Client: What surface of the target does the binder cover?

Consultant: The target is resistin-like beta from Toxicofera. The nanobody covers a patch of strands and loops where hydrophobic side chains lie beside polar and charged ones. All structures and binding effects here are computed, not measured.

Client: These are the starting sequences, numbered sequentially rather than by an antibody scheme.

Target: MKKLFIFLLFTILLFEKYANTQTCEIDKVIELKTKKMIDSAVSSYRPKLVCQSAFARGAFVACPSGFLPTSCACGMACGSWDIRQDSICHCQCANIDWTSARCCKIS

Binder: EVQLVESGGGLVQPGGSLRLSCAASGGTISNSIVGWFRQAPGKEREFVAAIDVKDGFTAYADSVKGRFTISADNSKNTAYLQMNSLKPEDTAVYYCAKTRGGLWEDWGQGTLVTVSS

The two are predicted to dock like this:
Amino acid sequence: MKKLFIFLLFTILLFEKYANTQTCEIDKVIELKTKKMIDSAVSSYRPKLVCQSAFARGAFVACPSGFLPTSCACGMACGSWDIRQDSICHCQCANIDWTSARCCKIS
Amino acid sequence: EVQLVESGGGLVQPGGSLRLSCAASGGTISNSIVGWFRQAPGKEREFVAAIDVKDGFTAYADSVKGRFTISADNSKNTAYLQMNSLKPEDTAVYYCAKTRGGLWEDWGQGTLVTVSS
Repeated sequence: MKKLFIFLLFTILLFEKYANTQTCEIDKVIELKTKKMIDSAVSSYRPKLVCQSAFARGAFVACPSGFLPTSCACGMACGSWDIRQDSICHCQCANIDWTSARCCKIS
Repeated sequence: EVQLVESGGGLVQPGGSLRLSCAASGGTISNSIVGWFRQAPGKEREFVAAIDVKDGFTAYADSVKGRFTISADNSKNTAYLQMNSLKPEDTAVYYCAKTRGGLWEDWGQGTLVTVSS
């Protein structure tokens, strides 16, 4: 009677330890699989900045469809420019001969 | 959503004038840049003129400066390109475009302008 009770109690404690070990192993497997899935998704969603230059005579230049100007350059040693509504490079000095834009997109 | 319809293209002799219209529907032009681009056969599409409709700022390509005038009428939701002193080099399909978020996203189907003697 006492020996059977002690044995059953001991086996119950071993089952709890085994069950906790299995839960820990399942948690590690889930974590690893989740990390791999996240890493794969992040790698496939890896946007790249693609840039090219646009050039025009005069004080203005627009980028091709799908590109935004990120910076401008001006002739006549002009260092004063702006980008109108994120769309048009505008060189602000008088008598500008050319305008250039660095046009970029995320792809 | 926003649709742009160009009109006013045609055949004109050198030195003549045309006025192009760009009527917008399905949205307003009031807080955008409206522009005109053109494409001659076998050439890349090029910028012609733009207006920032919010404050009336205008921009012109060097090749058309002094000859072309861009304008907008918010009450008619329409932009215009007045083309004076036309040259054979101005022969192209003219496209109206409007910006969304700085991108030229909304385009018309184009209107043909032919300058020929």

How would binding shift if the binder took on Ile33 to Met and Leu103 to Asp?

Consultant: It would probably not shift, so the starting design stays the reference. In CDR1, Met33 keeps contact with the target's Gln85 and Ile88 but loses Arg84. In CDR3, Asp103 trades leucine's contacts with target Phe67 and Leu68 for a hydrogen bond to the Gly66 backbone.

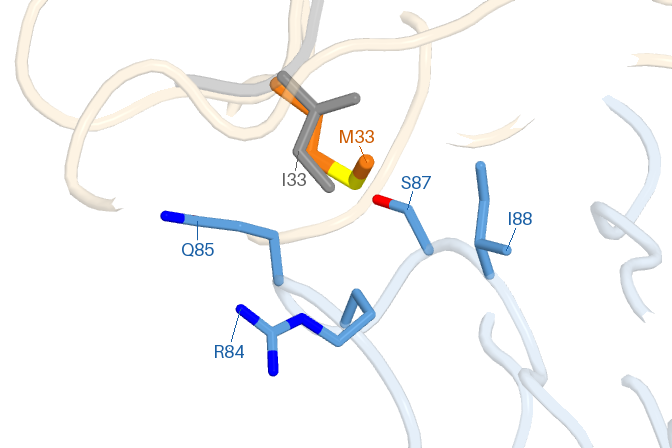
Ile33 to Met near target Arg84, Gln85, Ser87 and Ile88, with the old side chain gray, the new orange and target residues blue. In every panel, a dashed line is a polar contact in that particular model; the description keeps to bonds found in a majority of the models.

Client: Where does the mutant with Leu103 to His and Trp104 to Ile stand?

Consultant: Behind the reference in predicted binding, with no reliable placement on the target. Isoleucine cannot reproduce the tryptophan's hydrogen bond to target Ser87 or its broad face against Ile88, but either mutation could be responsible.

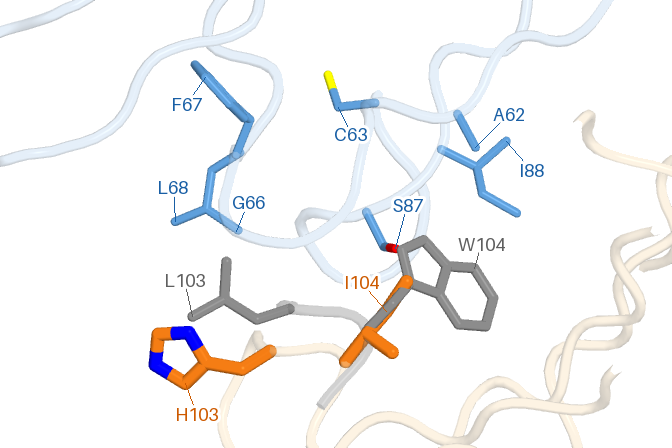
Leu103 to His and Trp104 to Ile, overlaid on the reference pose near target Phe67, Leu68, Ser87 and Ile88.

Client: How should Ile33 to Met alone be ranked?

Consultant: Above the reference in predicted binding, so it becomes the new one. Met33 rests against target Gln85 and Ile88, while binder Trp104 gains packing against Ser87 and Gly102 loses its backbone hydrogen bond there. Flexible methionine may fit better than branched isoleucine, and Asp103 apparently offset that gain earlier.

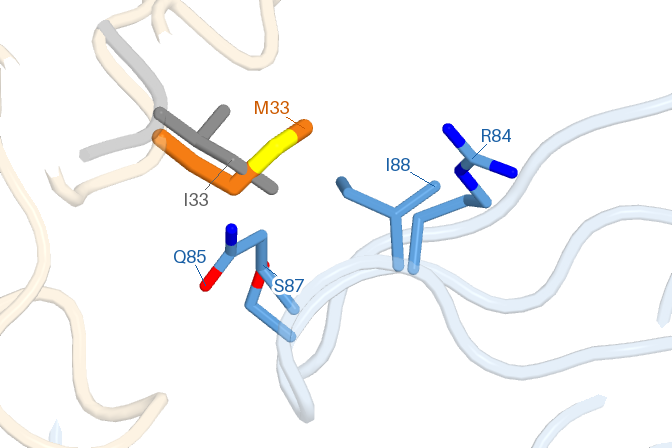
Ile33 to Met beside target Arg84, Gln85, Ser87 and Ile88.

Client: Does Ala50 to Ile strengthen or weaken the complex?

Consultant: The prediction is that it weakens it, leaving the pose uncertain. This CDR2 alanine only grazes target Ile88, and there may be no room for a larger, branched side chain.

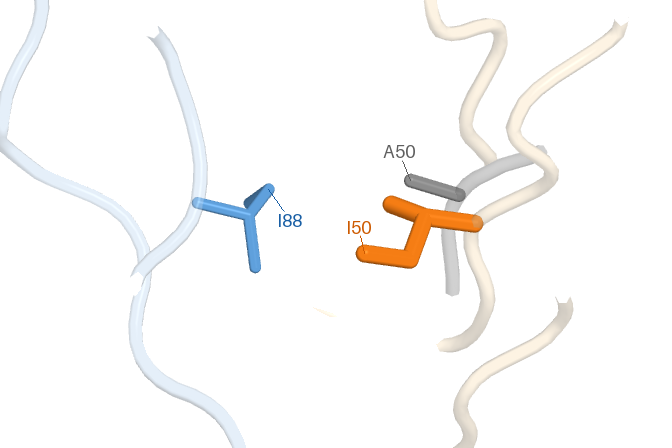
Ala50 to Ile beside target Ile88.

Client: Is binding lost with Met33 to Ile and Phe57 to Tyr?

Consultant: Yes, predicted binding declines sharply, and no dependable pose emerges. Phe57, in CDR2, lies against target Phe60, Arg84 and His90. Since the starting design docks with Ile33, suspicion falls on tyrosine's added hydroxyl, although the return to isoleucine probably costs something too.

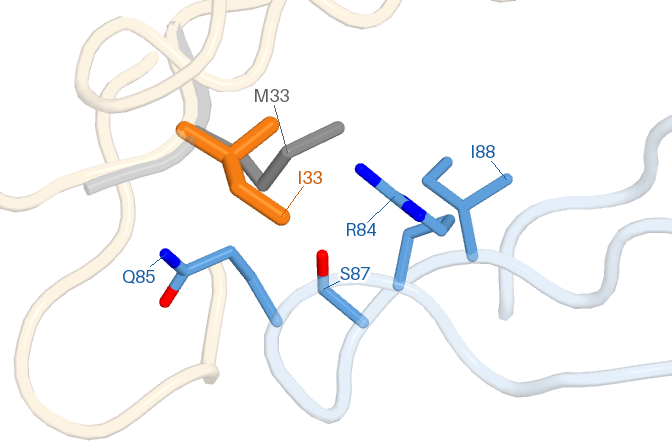
Met33 to Ile, overlaid on the reference pose near target Arg84, Gln85, Ser87 and Ile88.

Client: Does Asp55 to Glu hurt or help?

Consultant: It is predicted to help, and this mutant becomes the reference. Either acid at this CDR2 position forms a salt bridge with target Arg84. Glutamate's extra reach may ease the geometry, though the contacts alone don't explain the gain.

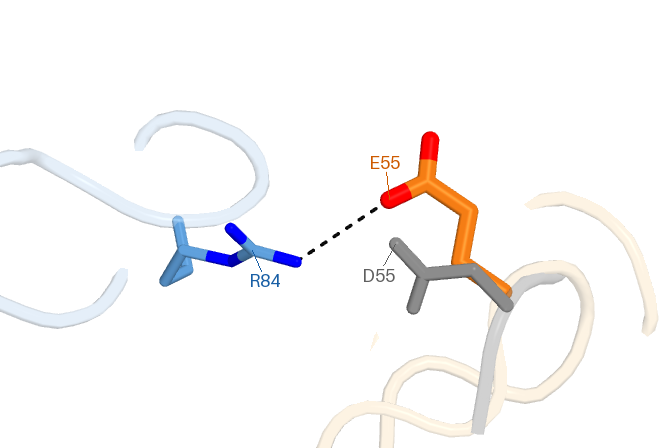
Asp55 to Glu beside target Arg84.

Client: How would binding shift with Gly102 to Ala?

Consultant: It would likely weaken greatly. The CDR3 glycine skims target Leu68, Gln85, Asp86 and Ser87. Alanine presses against Asp86 and makes a backbone hydrogen bond to Ser87, so the contacts give no clear reason. Perhaps the loop needs a conformation that glycine adopts more easily.

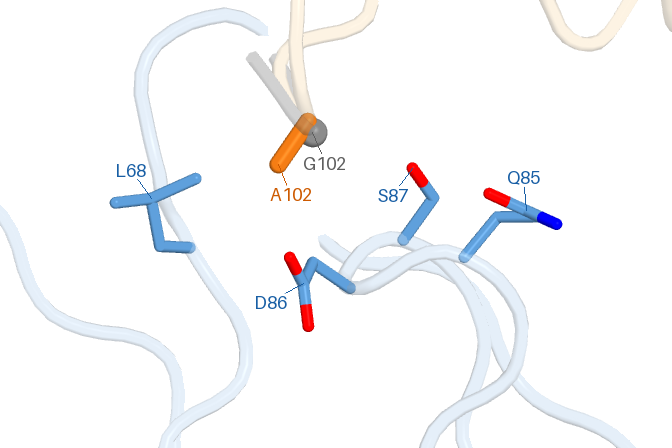
Gly102 to Ala among target Leu68, Gln85, Asp86 and Ser87.

Client: Where do Asp52 to Glu and Gly102 to Gln leave the binder?

Consultant: Far behind the reference in the prediction, without a trustworthy pose. Asp52, in CDR2, hydrogen-bonds to target Gln85, and a longer side chain might overshoot. But even alanine is poorly tolerated at 102, so the glutamine could account for the drop.

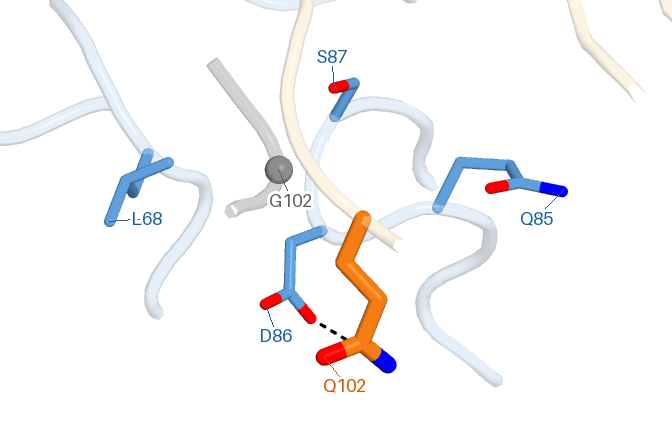
Gly102 to Gln among target Leu68, Gln85, Asp86 and Ser87.

Client: How does Asp52 to Gln with Ala59 to Gly rank?

Consultant: Far below the reference in predicted binding, with its placement unresolved. Glutamine lengthens the side chain facing target Gln85, while glycine removes the methyl touching target Phe60. Their effects can't be separated.

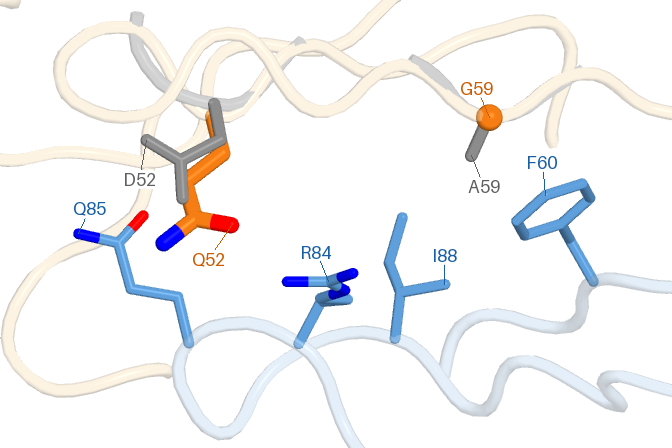
Asp52 to Gln and Ala59 to Gly near target Phe60, Arg84, Gln85 and Ile88.

Client: Does Phe57 to Asp strengthen or weaken the complex?

Consultant: It is expected to weaken it severely, and no convincing pose remains. An acid might seem to suit target Arg84, but the ring's broad contact with Phe60, Arg84 and His90 is probably worth much more.

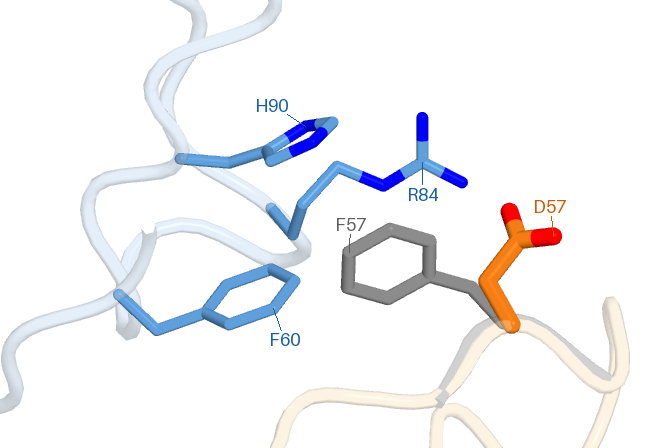
Phe57 to Asp, overlaid on the reference pose near target Phe60, Arg84 and His90.

Client: Is binding lost with Phe57 to Ser and Glu105 to Ala?

Consultant: Yes, modelled binding falls steeply, and the docking becomes unreliable. Glu105, in CDR3, only brushes target Ser65. Losing the ring at 57 is the likelier cause, given the aspartate result, though this pair doesn't isolate it.

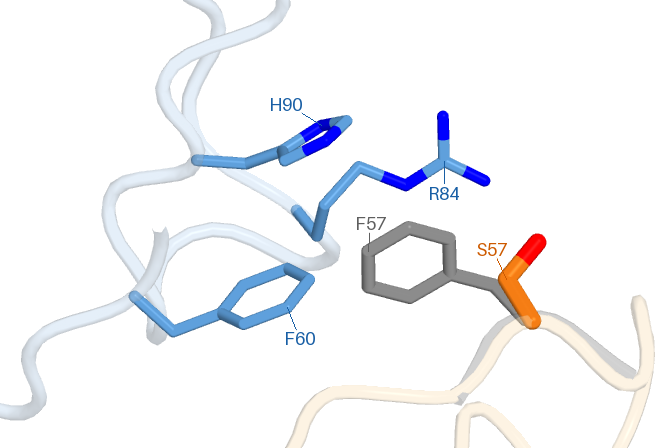
Phe57 to Ser, overlaid on the reference pose near target Phe60, Arg84 and His90.

Client: Do Gly56 to Asp and Leu103 to Asp hurt or help?

Consultant: Together they help predicted binding, and both enter the reference. Asp103 again exchanges contact with target Phe67 and Leu68 for a hydrogen bond to the Gly66 backbone. Position 56, in CDR2, has no consistent target contact before or after. Asp103 brought no gain earlier, so Asp56 or the presence of Glu55 may make the difference.

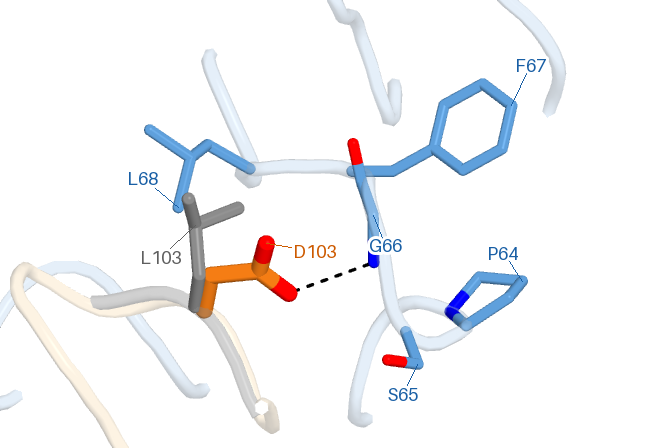
Leu103 to Asp beside the target stretch from Pro64 to Leu68.

Client: How would binding shift with Asp52 to Ser and Gly101 to Lys?

Consultant: It would probably strengthen, and this mutant becomes the reference. Ser52 keeps the hydrogen bond to target Gln85, while Lys101, like the glycine, only grazes target Leu68 and Asp86. Binder Asn31 gains a backbone hydrogen bond to Gln85, Glu55 bonds to Gln85's backbone, and Met33 reaches Arg84. A small, neutral serine may let these neighbors settle closer, but lysine's charge near Asp86 could also contribute.

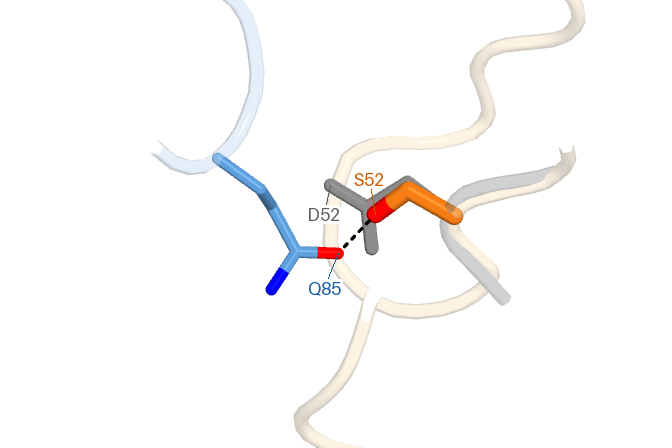
Asp52 to Ser beside target Gln85.

Client: Where does the Glu55 to Asp mutant stand?

Consultant: Behind the reference in predicted binding. Asp55 hydrogen-bonds to target Gln85 but loses the Arg84 salt bridge, and binder Asn31 loses its bond to Gln85. Aspartate does reach Arg84 in the starting design, so glutamate's length seems to help it serve both partners at once.

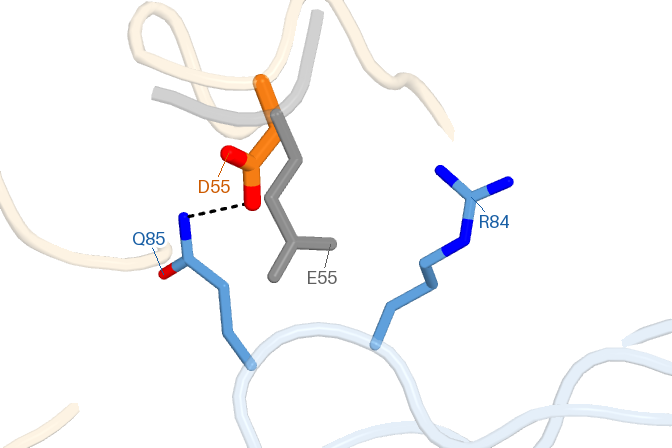
Glu55 to Asp beside target Arg84 and Gln85.

Client: How should Thr99 to Val be ranked?

Consultant: Far below the reference by prediction, with no credible pose. This CDR3 threonine has only slight contact with target Ser87, which hardly explains the drop. Valine is similar in shape, so the missing hydroxyl may matter, perhaps in supporting the loop.

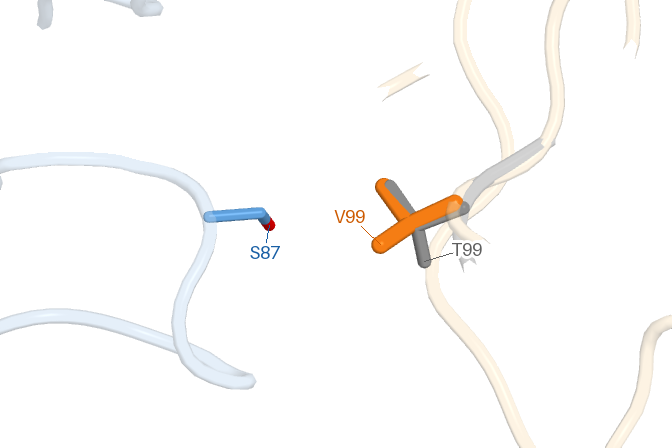
Thr99 to Val, overlaid on the reference pose near target Ser87.

Client: Does Thr99 to Leu strengthen or weaken the complex?

Consultant: It is predicted to weaken it greatly, and the pose is again uncertain. Leucine also lacks the hydroxyl, which fits a need for a polar group near target Ser87.

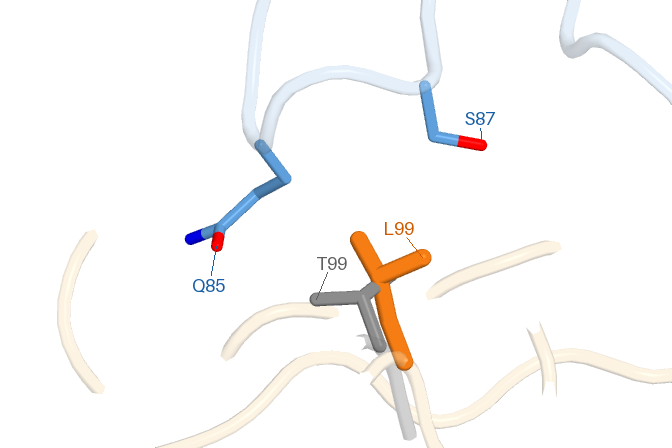
Thr99 to Leu near target Gln85 and Ser87.

Client: Which design is best overall?

Consultant: The one carrying Met33, Ser52, Glu55, Asp56, Lys101 and Asp103. Its predicted binding is far better than the starting design's, with moderate confidence in the interface.

Final binder: EVQLVESGGGLVQPGGSLRLSCAASGGTISNSMVGWFRQAPGKEREFVAAISVKEDFTAYADSVKGRFTISADNSKNTAYLQMNSLKPEDTAVYYCAKTRKGDWEDWGQGTLVTVSS

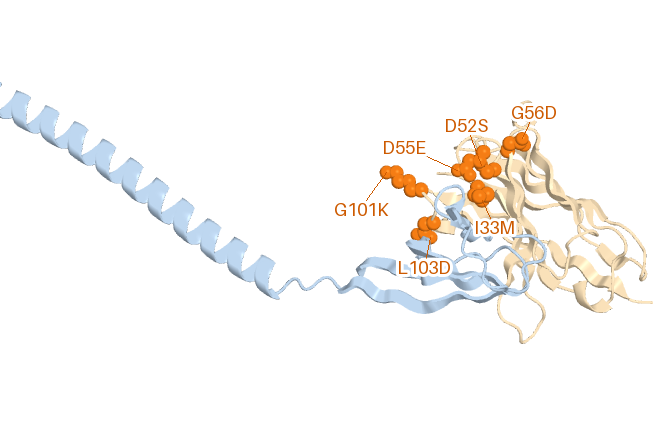
The final complex, with the target pale blue, the binder pale orange and side chains that differ from the start as orange spheres.

Client: What does this target want from a binder?

Consultant: The predictions favor phenylalanine at binder position 57 against target Phe60, Arg84 and His90. Around target Arg84 and Gln85, they favor a long acid at 55, flexible methionine at 33 and a short hydrogen-bonding side chain at 52, although serine appears only together with Lys101.

Binder Phe47, Ala59 and Trp104 cover target Ile88, and Asp103 bonds to the Gly66 backbone, though their individual worth isn't established. The predictions argue against losing the ring at 57, adding bulk at 50, giving 102 a side chain, or replacing Thr99 with a hydrophobic residue. Even positions that scarcely meet the target appear to need the right size and polarity.